Scientist: This site on a bacterial iron-only hydrogenase system regulator mixes acidic, basic and nonpolar side chains on a mostly helical surface. How does an antibody Fv cover the nonpolar parts without burying charges that have no partner?

The target sequence is: MSNLKIMVVGVNHRVKNAAKVQNLLTQYGCLIKVRLGLHEHIEAVAGEACSPNGLIVLQVAGDSEELEVFLKELNSIEGVNAKIVDVGF

The starting Fv is: VH: EVQLVQSGAEVKKPGESLKISCKGSGYTDPIHRFGWVRQMPGKGLEWMGIIFSLISYTRYSPSFQGQVTISADKSITTAYLQWSSLKASDTAMYYCARIKRTPYGSTLHWGQGTLVTVSS VL: DIVMTQTPLSSPVTLGQPASISCRSSQSLDNNYGHKRLYWLQQRPGQPPRLLIYEASNRSSGVPDRFSGSGAGTDFTLKISRVEAEDVGVYYCMQMPTILHTFGGGTKVEIK

Predicted starting complex, target first:
Amino acid sequence: MSNLKIMVVGVNHRVKNAAKVQNLLTQYGCLIKVRLGLHEHIEAVAGEACSPNGLIVLQVAGDSEELEVFLKELNSIEGVNAKIVDVGF
Amino acid sequence: EVQLVQSGAEVKKPGESLKISCKGSGYTDPIHRFGWVRQMPGKGLEWMGIIFSLISYTRYSPSFQGQVTISADKSITTAYLQWSSLKASDTAMYYCARIKRTPYGSTLHWGQGTLVTVSS
Amino acid sequence: DIVMTQTPLSSPVTLGQPASISCRSSQSLDNNYGHKRLYWLQQRPGQPPRLLIYEASNRSSGVPDRFSGSGAGTDFTLKISRVEAEDVGVYYCMQMPTILHTFGGGTKVEIK
Repeated sequence: MSNLKIMVVGVNHRVKNAAKVQNLLTQYGCLIKVRLGLHEHIEAVAGEACSPNGLIVLQVAGDSEELEVFLKELNSIEGVNAKIVDVGF
Repeated sequence: EVQLVQSGAEVKKPGESLKISCKGSGYTDPIHRFGWVRQMPGKGLEWMGIIFSLISYTRYSPSFQGQVTISADKSITTAYLQWSSLKASDTAMYYCARIKRTPYGSTLHWGQGTLVTVSS
Repeated sequence: DIVMTQTPLSSPVTLGQPASISCRSSQSLDNNYGHKRLYWLQQRPGQPPRLLIYEASNRSSGVPDRFSGSGAGTDFTLKISRVEAEDVGVYYCMQMPTILHTFGGGTKVEIK
């Protein structure tokens, strides 16, 4: 019986929304066991530059109501799409 | 500097409605958790409930569920505590509190209190 | 719900002597990372409460080092190494998860 929970947080193209996301991650830090930040590398292919998208992967643990509130607060931020996955090992 | 300023003292009669407020200032983060705490005369502190104002989610302590309404105004960062019909037993000091946990420590800031007196 | 039990109810203390306050919870307050969701508040006469100790053992900003907290699981202690006149008041333990909070019954510290 595994209690591994992964929260994936997509942050698209808006740098100022990243600051709000970081603020929430700080406030919920006691729920976060592991944090991995992934950024889309935008190279000079096709000559266009886009705002960087971010992907944050979190291993989380804690009270289920607390995690639900954390998820809802993240998703209330424009440009953020977060989901939680219960990974059975 | 974080400050919580509560509305002034109230003298009311049983059966009247009341809404008291708690305005927060001095913080820049988007996280708004406000709690309300009752302290009856000569008694200890009791949590009444907490609101996550960003998503308008309220969690009441069991003995206060259905007895009061906690709400918030997102744009002003103001929290409210409401009674539809006051009882004499609602006479108490009411504190608001802002709760923030961070990896660097926890912050708990208190309003100055609002005295509510309910008597016939 | 988590029940918080404080002892003693009253702690009369001679100036300069130590005071010790106990708090017991009905469930462990340790989280999955070893952090303790136990907090101590001080309420001086006629004043709102203030945060004294966070996460069982860490002093809040501006709190003198004569105050110390300890404990884990269900048993926690607040100590004042040398009580001063300004330490008169009521001390509350509190468990503070994000969603539902509870206080202990309070311990009155007074000078005898």

Colleague: It has to match the chemistry patch by patch. Every structure and outcome here is a computed prediction, and none comes from an experiment. H: and L: mark the binder's heavy and light chains, target residues have no prefix, and numbering is sequential along each chain.

Scientist: What happens with H:D29->A and H:Y57->P?

Colleague: H:D29 rests against N23, while H:Y57 hydrogen-bonds to E65 and touches V69. The mutant ranks far worse than the start and has no reliable pose. Proline removes the tyrosine's ring and hydroxyl and may distort the backbone, though either change could be responsible.

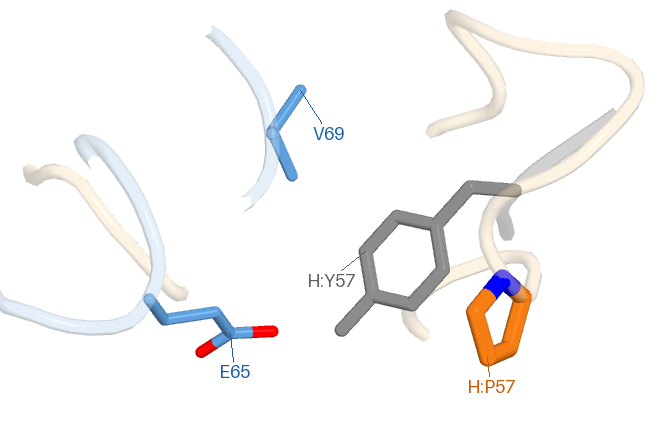
H:Y57->P is overlaid on the earlier pose near E65 and V69, with the old side chain gray, the new one orange and target residues blue. Here and below, any dashes link polar atoms that lie close in one sampled model; the discussion ignores those that don't recur across predictions.

Scientist: How about H:F52->M with H:I55->L?

Colleague: H:F52 lies against V69, and H:I55 against K72 and E73. The pair is predicted to impair binding severely, leaving the placement uncertain. Both replacements are still nonpolar, so shape probably matters at one or both positions.

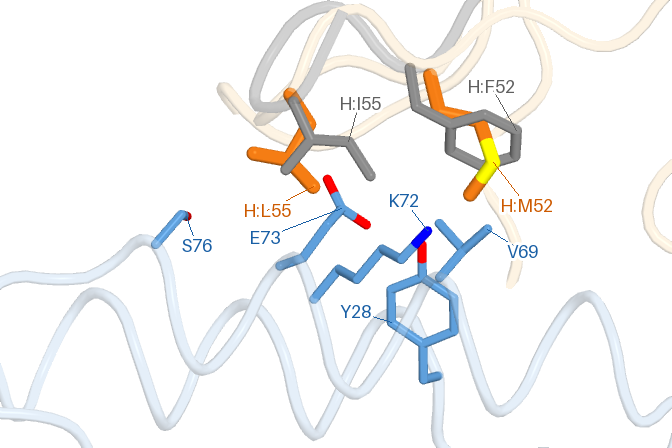
H:I55->L and H:F52->M are shown with Y28, V69, K72 and E73.

Scientist: And H:P30->L, H:K100->S and H:P103->Y?

Colleague: H:P30 touches K20 and N23, H:P103 touches T26, and H:K100 has no consistent partner. The ranking hardly moves, so the start stays. Leucine keeps only K20, tyrosine grazes T26, and serine finds no partner. H:R101 gains Q27 while L:Y33 loses L31, so small gains and losses may cancel.

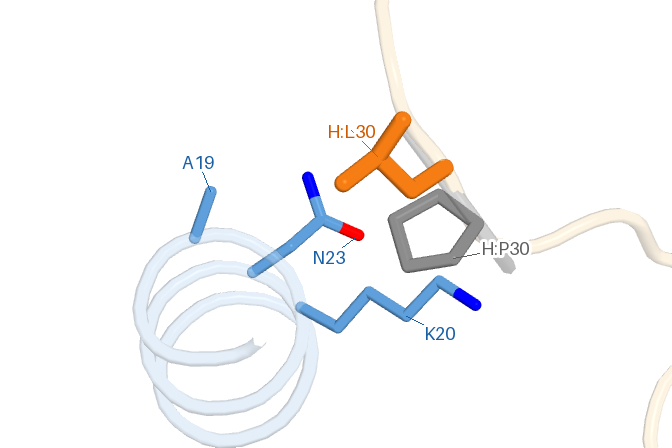
H:P30->L is shown beside A19, K20 and N23.

Scientist: What about H:I31->Y, H:F52->R and L:Y33->V?

Colleague: H:I31 contacts L24 and Q27, and H:F52 contacts V69. L:Y33 lies along C30 through K33 and hydrogen-bonds to the K33 backbone. The modelled interaction gets much weaker, with no dependable arrangement. Crowding near L24, a charge beside V69 and the lost hydrogen bond are all plausible causes.

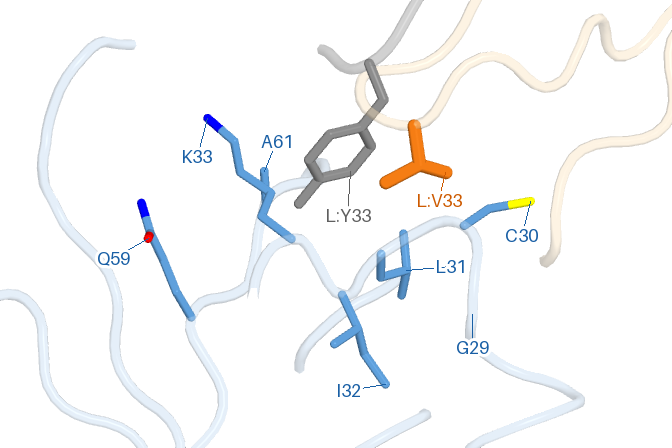
L:Y33->V is shown along the target stretch from G29 to K33.

Scientist: What do H:P30->D, L:Y33->N and L:H35->F do?

Colleague: H:P30 sits against K20 and N23, L:Y33 covers C30 through K33, and L:H35 makes no lasting contact. This mutant ranks far better and becomes the best design so far. H:D30 forms a salt bridge with K20. L:N33 hydrogen-bonds to the backbone of G29, C30 and I32 while touching K33, L:F35 settles against C30, and H:F52 also reaches E73. A small amide can both donate and accept hydrogen bonds, which likely suits exposed backbone, but the credit cannot be divided among the changes.

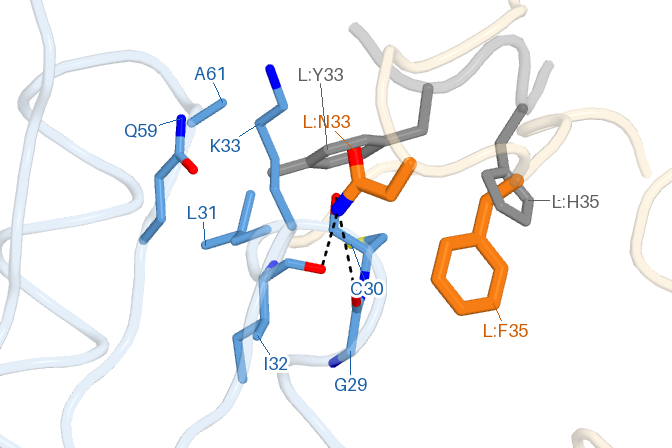
L:Y33->N and L:H35->F are shown with G29, C30, I32 and K33.

Scientist: Building on that, what about H:R33->K, H:R101->T and L:I99->R?

Colleague: H:R33 now touches Q27, hydrogen-bonds to Y28 and forms a salt bridge with E73. The H:R101 backbone bonds to Q27, and L:I99 lies against E65, E66 and V69. Predicted binding is much worse, and no clear pose emerges. Lysine keeps the charge but may lack arginine's reach, and arginine at L:99 may fit poorly despite the nearby acids.

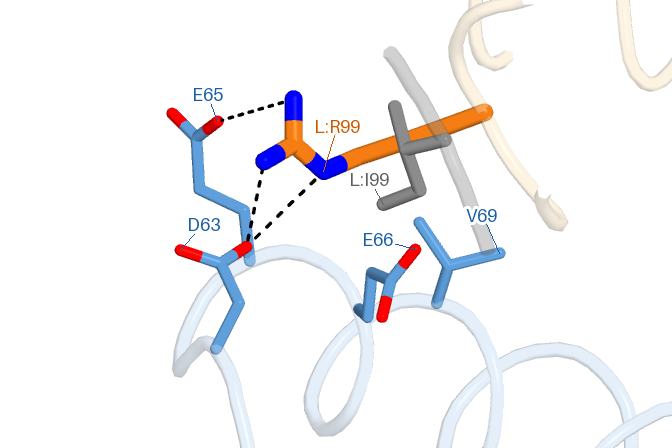
L:I99->R is shown with D63, E65, E66 and V69.

Scientist: And H:F52->Y with L:I99->V?

Colleague: H:F52 touches V69 and E73, and L:I99 spans E65, E66 and V69. The mutant ranks about level and is not kept. Tyrosine retains V69 and valine only E65. Elsewhere, H:D29 gains hydrogen bonds to N23 and Q27, which may offset the reduced packing.

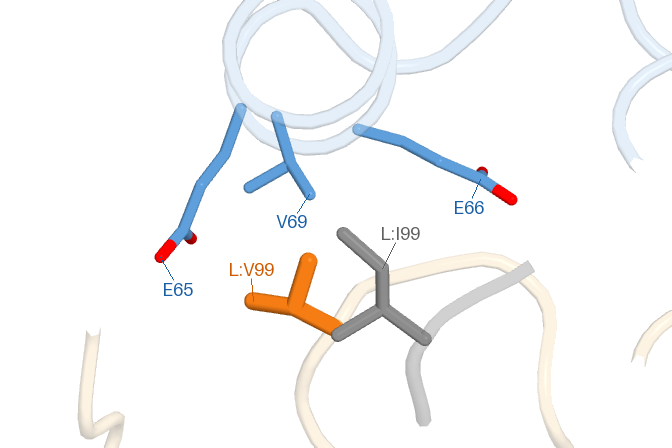
L:I99->V is shown beside E65, E66 and V69.

Scientist: How do H:R33->S, H:L54->V and H:R59->V fare?

Colleague: H:R33 engages Q27, Y28 and E73, H:L54 touches K20 and E73, and H:R59 pairs with E65. The ranking falls sharply, without a trustworthy pose. Neither arginine's replacement can form a salt bridge, which probably leaves the glutamates less well matched.

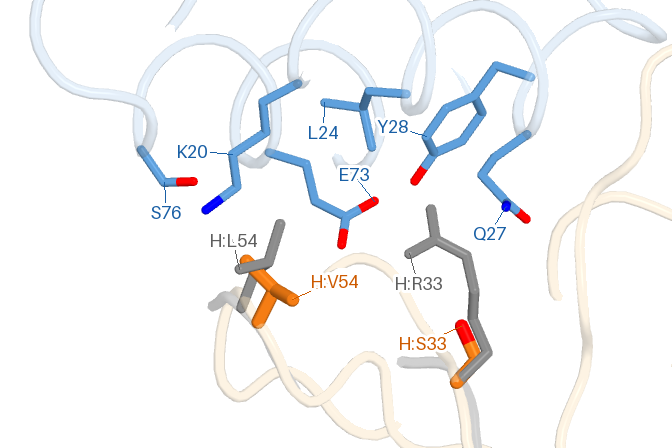
H:R33->S and H:L54->V are overlaid on the earlier pose near K20, Q27, Y28 and E73.

Scientist: What about H:T102->R, L:N31->E and L:F35->R?

Colleague: H:T102 brushes T26, L:N31 brushes C30, and L:F35 rests on C30. These changes are predicted to impair binding greatly. L:E31 contacts G29 and bonds to the C30 backbone, but both arginines only graze T26. L:N33 loses its bond to I32, and H:L54 and H:P103 lose K20 and T26, respectively. Those losses and the missing ring may outweigh the new contacts.

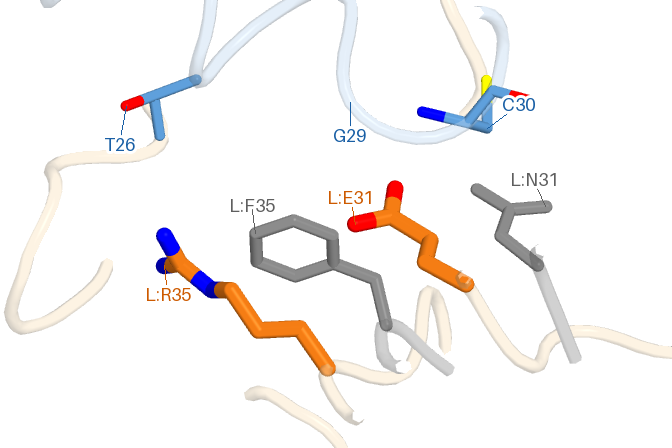
L:N31->E and L:F35->R are shown near T26, G29 and C30, with the old binder overlaid on the new pose.

Scientist: And H:F52->G with H:R101->E?

Colleague: H:F52 covers V69 and E73, and H:R101 bonds to Q27 through its backbone. This mutant ranks far worse and cannot be placed reliably. Glycine probably leaves a gap over V69, and the new glutamate may be repelled by E66.

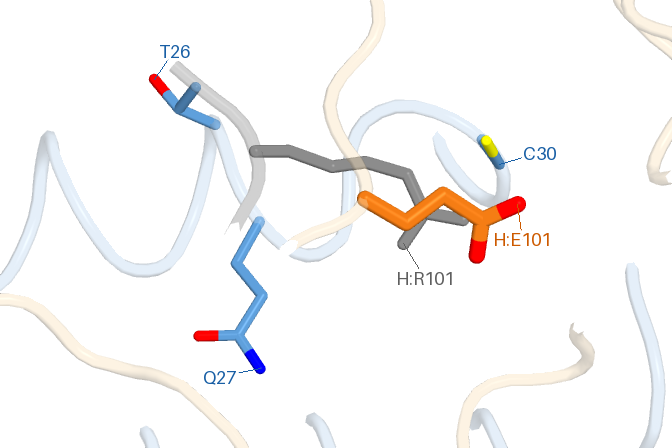
H:R101->E is shown with T26, Q27 and C30.

Scientist: What follows from H:I31->N, H:R33->L and L:P97->E?

Colleague: H:I31 nestles against K20, N23 and L24, H:R33 engages Q27, Y28 and E73, and L:P97 skims E66. The modelled interaction gets far weaker, and its geometry is unresolved. Plausibly the chemistry is mismatched, with an amide in a packing position, a hydrocarbon in place of a salt bridge and an acid beside an acid.

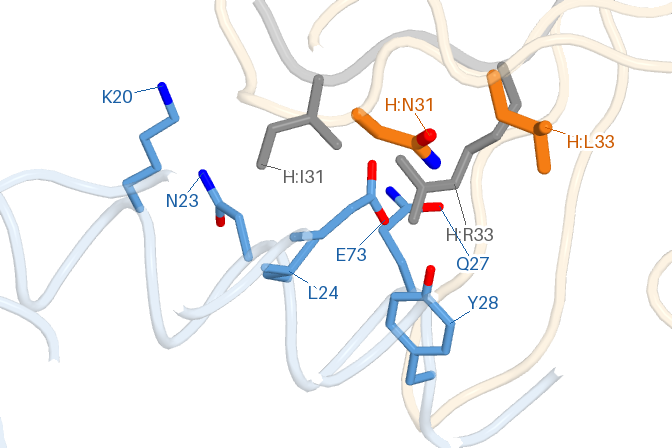
H:I31->N and H:R33->L are overlaid on the earlier pose near N23, L24, Y28 and E73.

Scientist: How about H:R33->G and L:N33->D?

Colleague: H:R33 has those same partners, and L:N33 bonds to the backbone of G29, C30 and I32. Predicted binding drops steeply, with no settled pose. Glycine cannot pair with E73, and aspartate lacks asparagine's side-chain hydrogen-bond donor, so either could explain it.

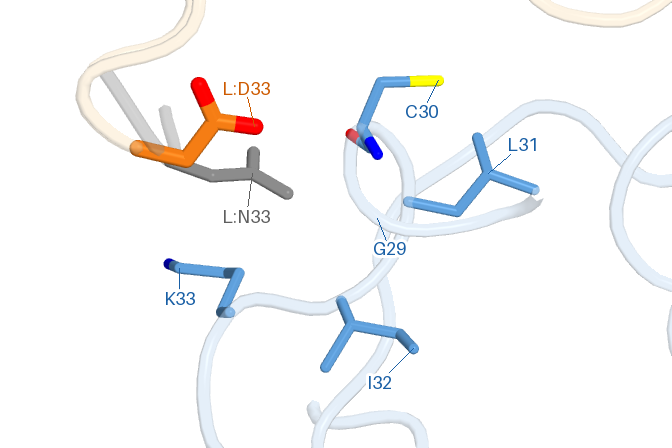
L:N33->D is overlaid on the earlier pose beside G29, C30, I32 and K33.

Scientist: What about H:F52->Y with L:P97->L?

Colleague: H:F52 contacts V69 and E73, while L:P97 only just reaches E66. The modelled interaction gets stronger, making this the best design so far. Tyrosine keeps V69, and leucine lightly touches D63 and E66. H:I55 gains V69, and H:R101 gains Y28 and a salt bridge with E66, although Y28 loses its bond to H:R33 and its contact with L:T98. The benefit may come from these shifts in neighbors. H:F52->Y gives no gain alongside L:I99->V, but neither mutant isolates it.

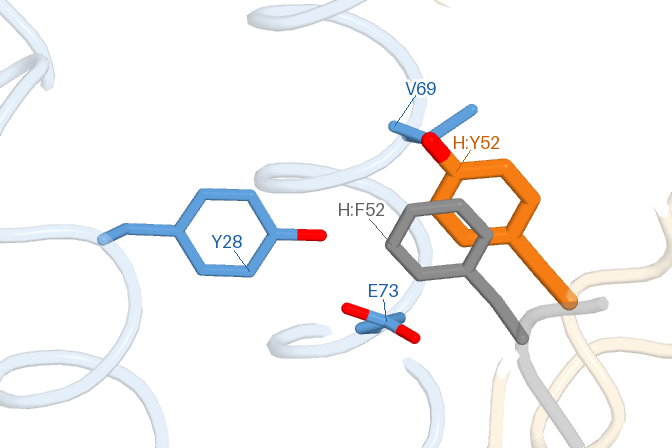
H:F52->Y is shown with Y28, V69 and E73.

Scientist: From there, what do H:I31->N, H:P103->R and H:L108->I do?

Colleague: H:I31 touches K20, N23 and L24, H:P103 touches T26, and H:L108 has no regular contact. The mutant ranks far worse. H:N31 hydrogen-bonds to Q27, H:R103 makes a backbone-to-backbone bond with T26, and H:I108 stays uninvolved. However, H:D30 loses its salt bridge with K20, and H:I55 loses V69. The new hydrogen bonds apparently do not repay the lost packing and charge pairing.

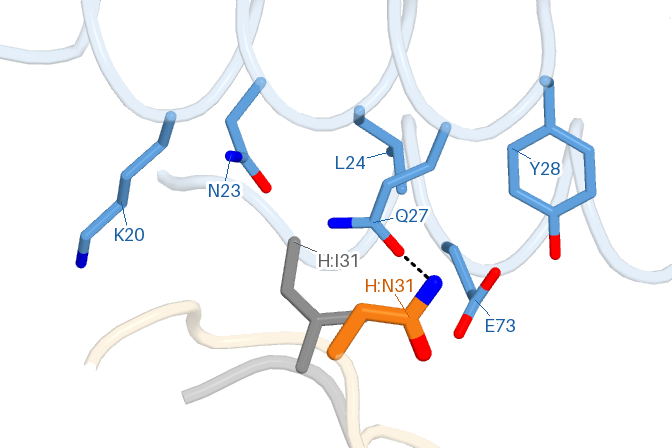
H:I31->N is shown among K20, N23, L24 and Q27.

Scientist: And L:N32->V with L:I99->N?

Colleague: The L:N32 backbone bonds to K33, and L:I99 rests on E65, E66 and V69. The modelled interaction gets weaker. Valine contacts L31, K33 and A61, but L:N31 and L:N33 lose their bonds to the C30 backbone. L:N99 keeps the glutamates, yet both it and H:I55 lose V69. A disturbed loop or poorer cover of V69 could be the cause.

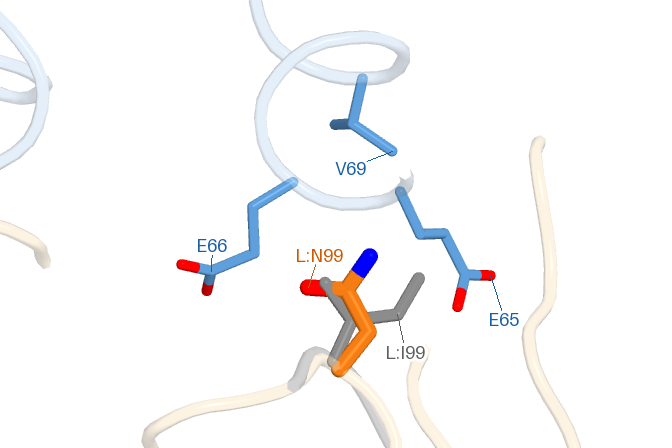
L:I99->N is shown beside E65, E66 and V69.

Scientist: What about H:I31->V, H:K100->Y and L:L100->R?

Colleague: H:I31 contacts K20, N23 and L24, H:K100 grazes Q27, and L:L100 has no stable partner. Predicted binding is essentially unchanged, so these are not kept. Valine retains N23 and L24 and bonds to Q27 through its backbone. Tyrosine lies against Q27, and L:R100 stays unengaged. H:R101 loses its packing with Q27 and Y28 as other contacts appear, which suggests an even trade.

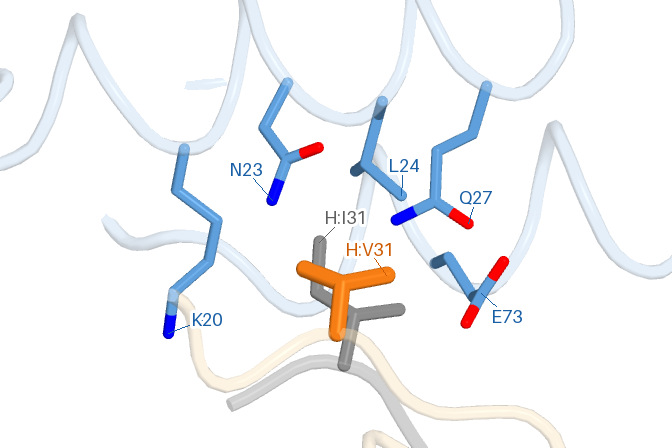
H:I31->V is shown with K20, N23, L24 and Q27.

Scientist: Which design is best overall?

Colleague: The one carrying H:P30->D, H:F52->Y, L:Y33->N, L:H35->F and L:P97->L. It ranks far better than the start, and its interface is predicted with confidence.

Its sequence is: VH: EVQLVQSGAEVKKPGESLKISCKGSGYTDDIHRFGWVRQMPGKGLEWMGIIYSLISYTRYSPSFQGQVTISADKSITTAYLQWSSLKASDTAMYYCARIKRTPYGSTLHWGQGTLVTVSS VL: DIVMTQTPLSSPVTLGQPASISCRSSQSLDNNNGFKRLYWLQQRPGQPPRLLIYEASNRSSGVPDRFSGSGAGTDFTLKISRVEAEDVGVYYCMQMLTILHTFGGGTKVEIK

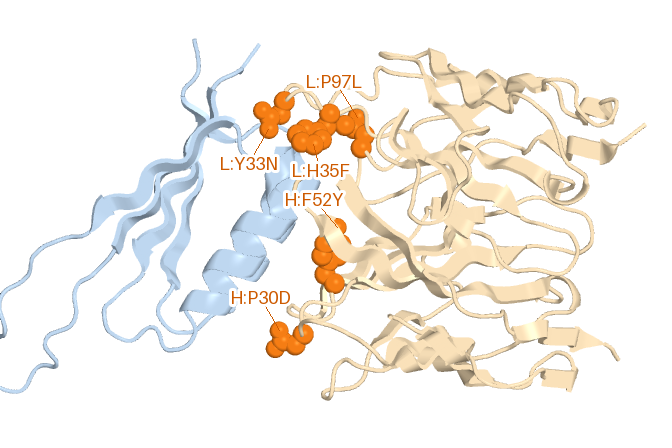
The whole complex shows the target in pale blue and the binder in pale orange, with side chains that differ from the start as orange spheres.

Scientist: So what does this target want from a binder?

Colleague: The changes come in groups, so each position's role is an inference. The predictions favor arginines facing the glutamates, with H:R33 at E73, H:R59 at E65, and H:R101 and L:R37 at E66, plus an acid at H:30 for K20. They favor covering V69 with aromatic rings at H:52 and H:57 and isoleucines at H:55 and L:99, and covering L24 with a branched nonpolar residue at H:31. Around C30, they favor asparagines at L:31 and L:33 for the target's backbone, with phenylalanine at L:35 alongside.

The predictions disfavor combinations that replace H:R33, remove the ring at H:52, make H:31 or L:99 polar, or bring acids near E66. Keeping a residue's charge or nonpolar character does not ensure a fit, and added hydrogen bonds may not help when they cost packing or a salt bridge.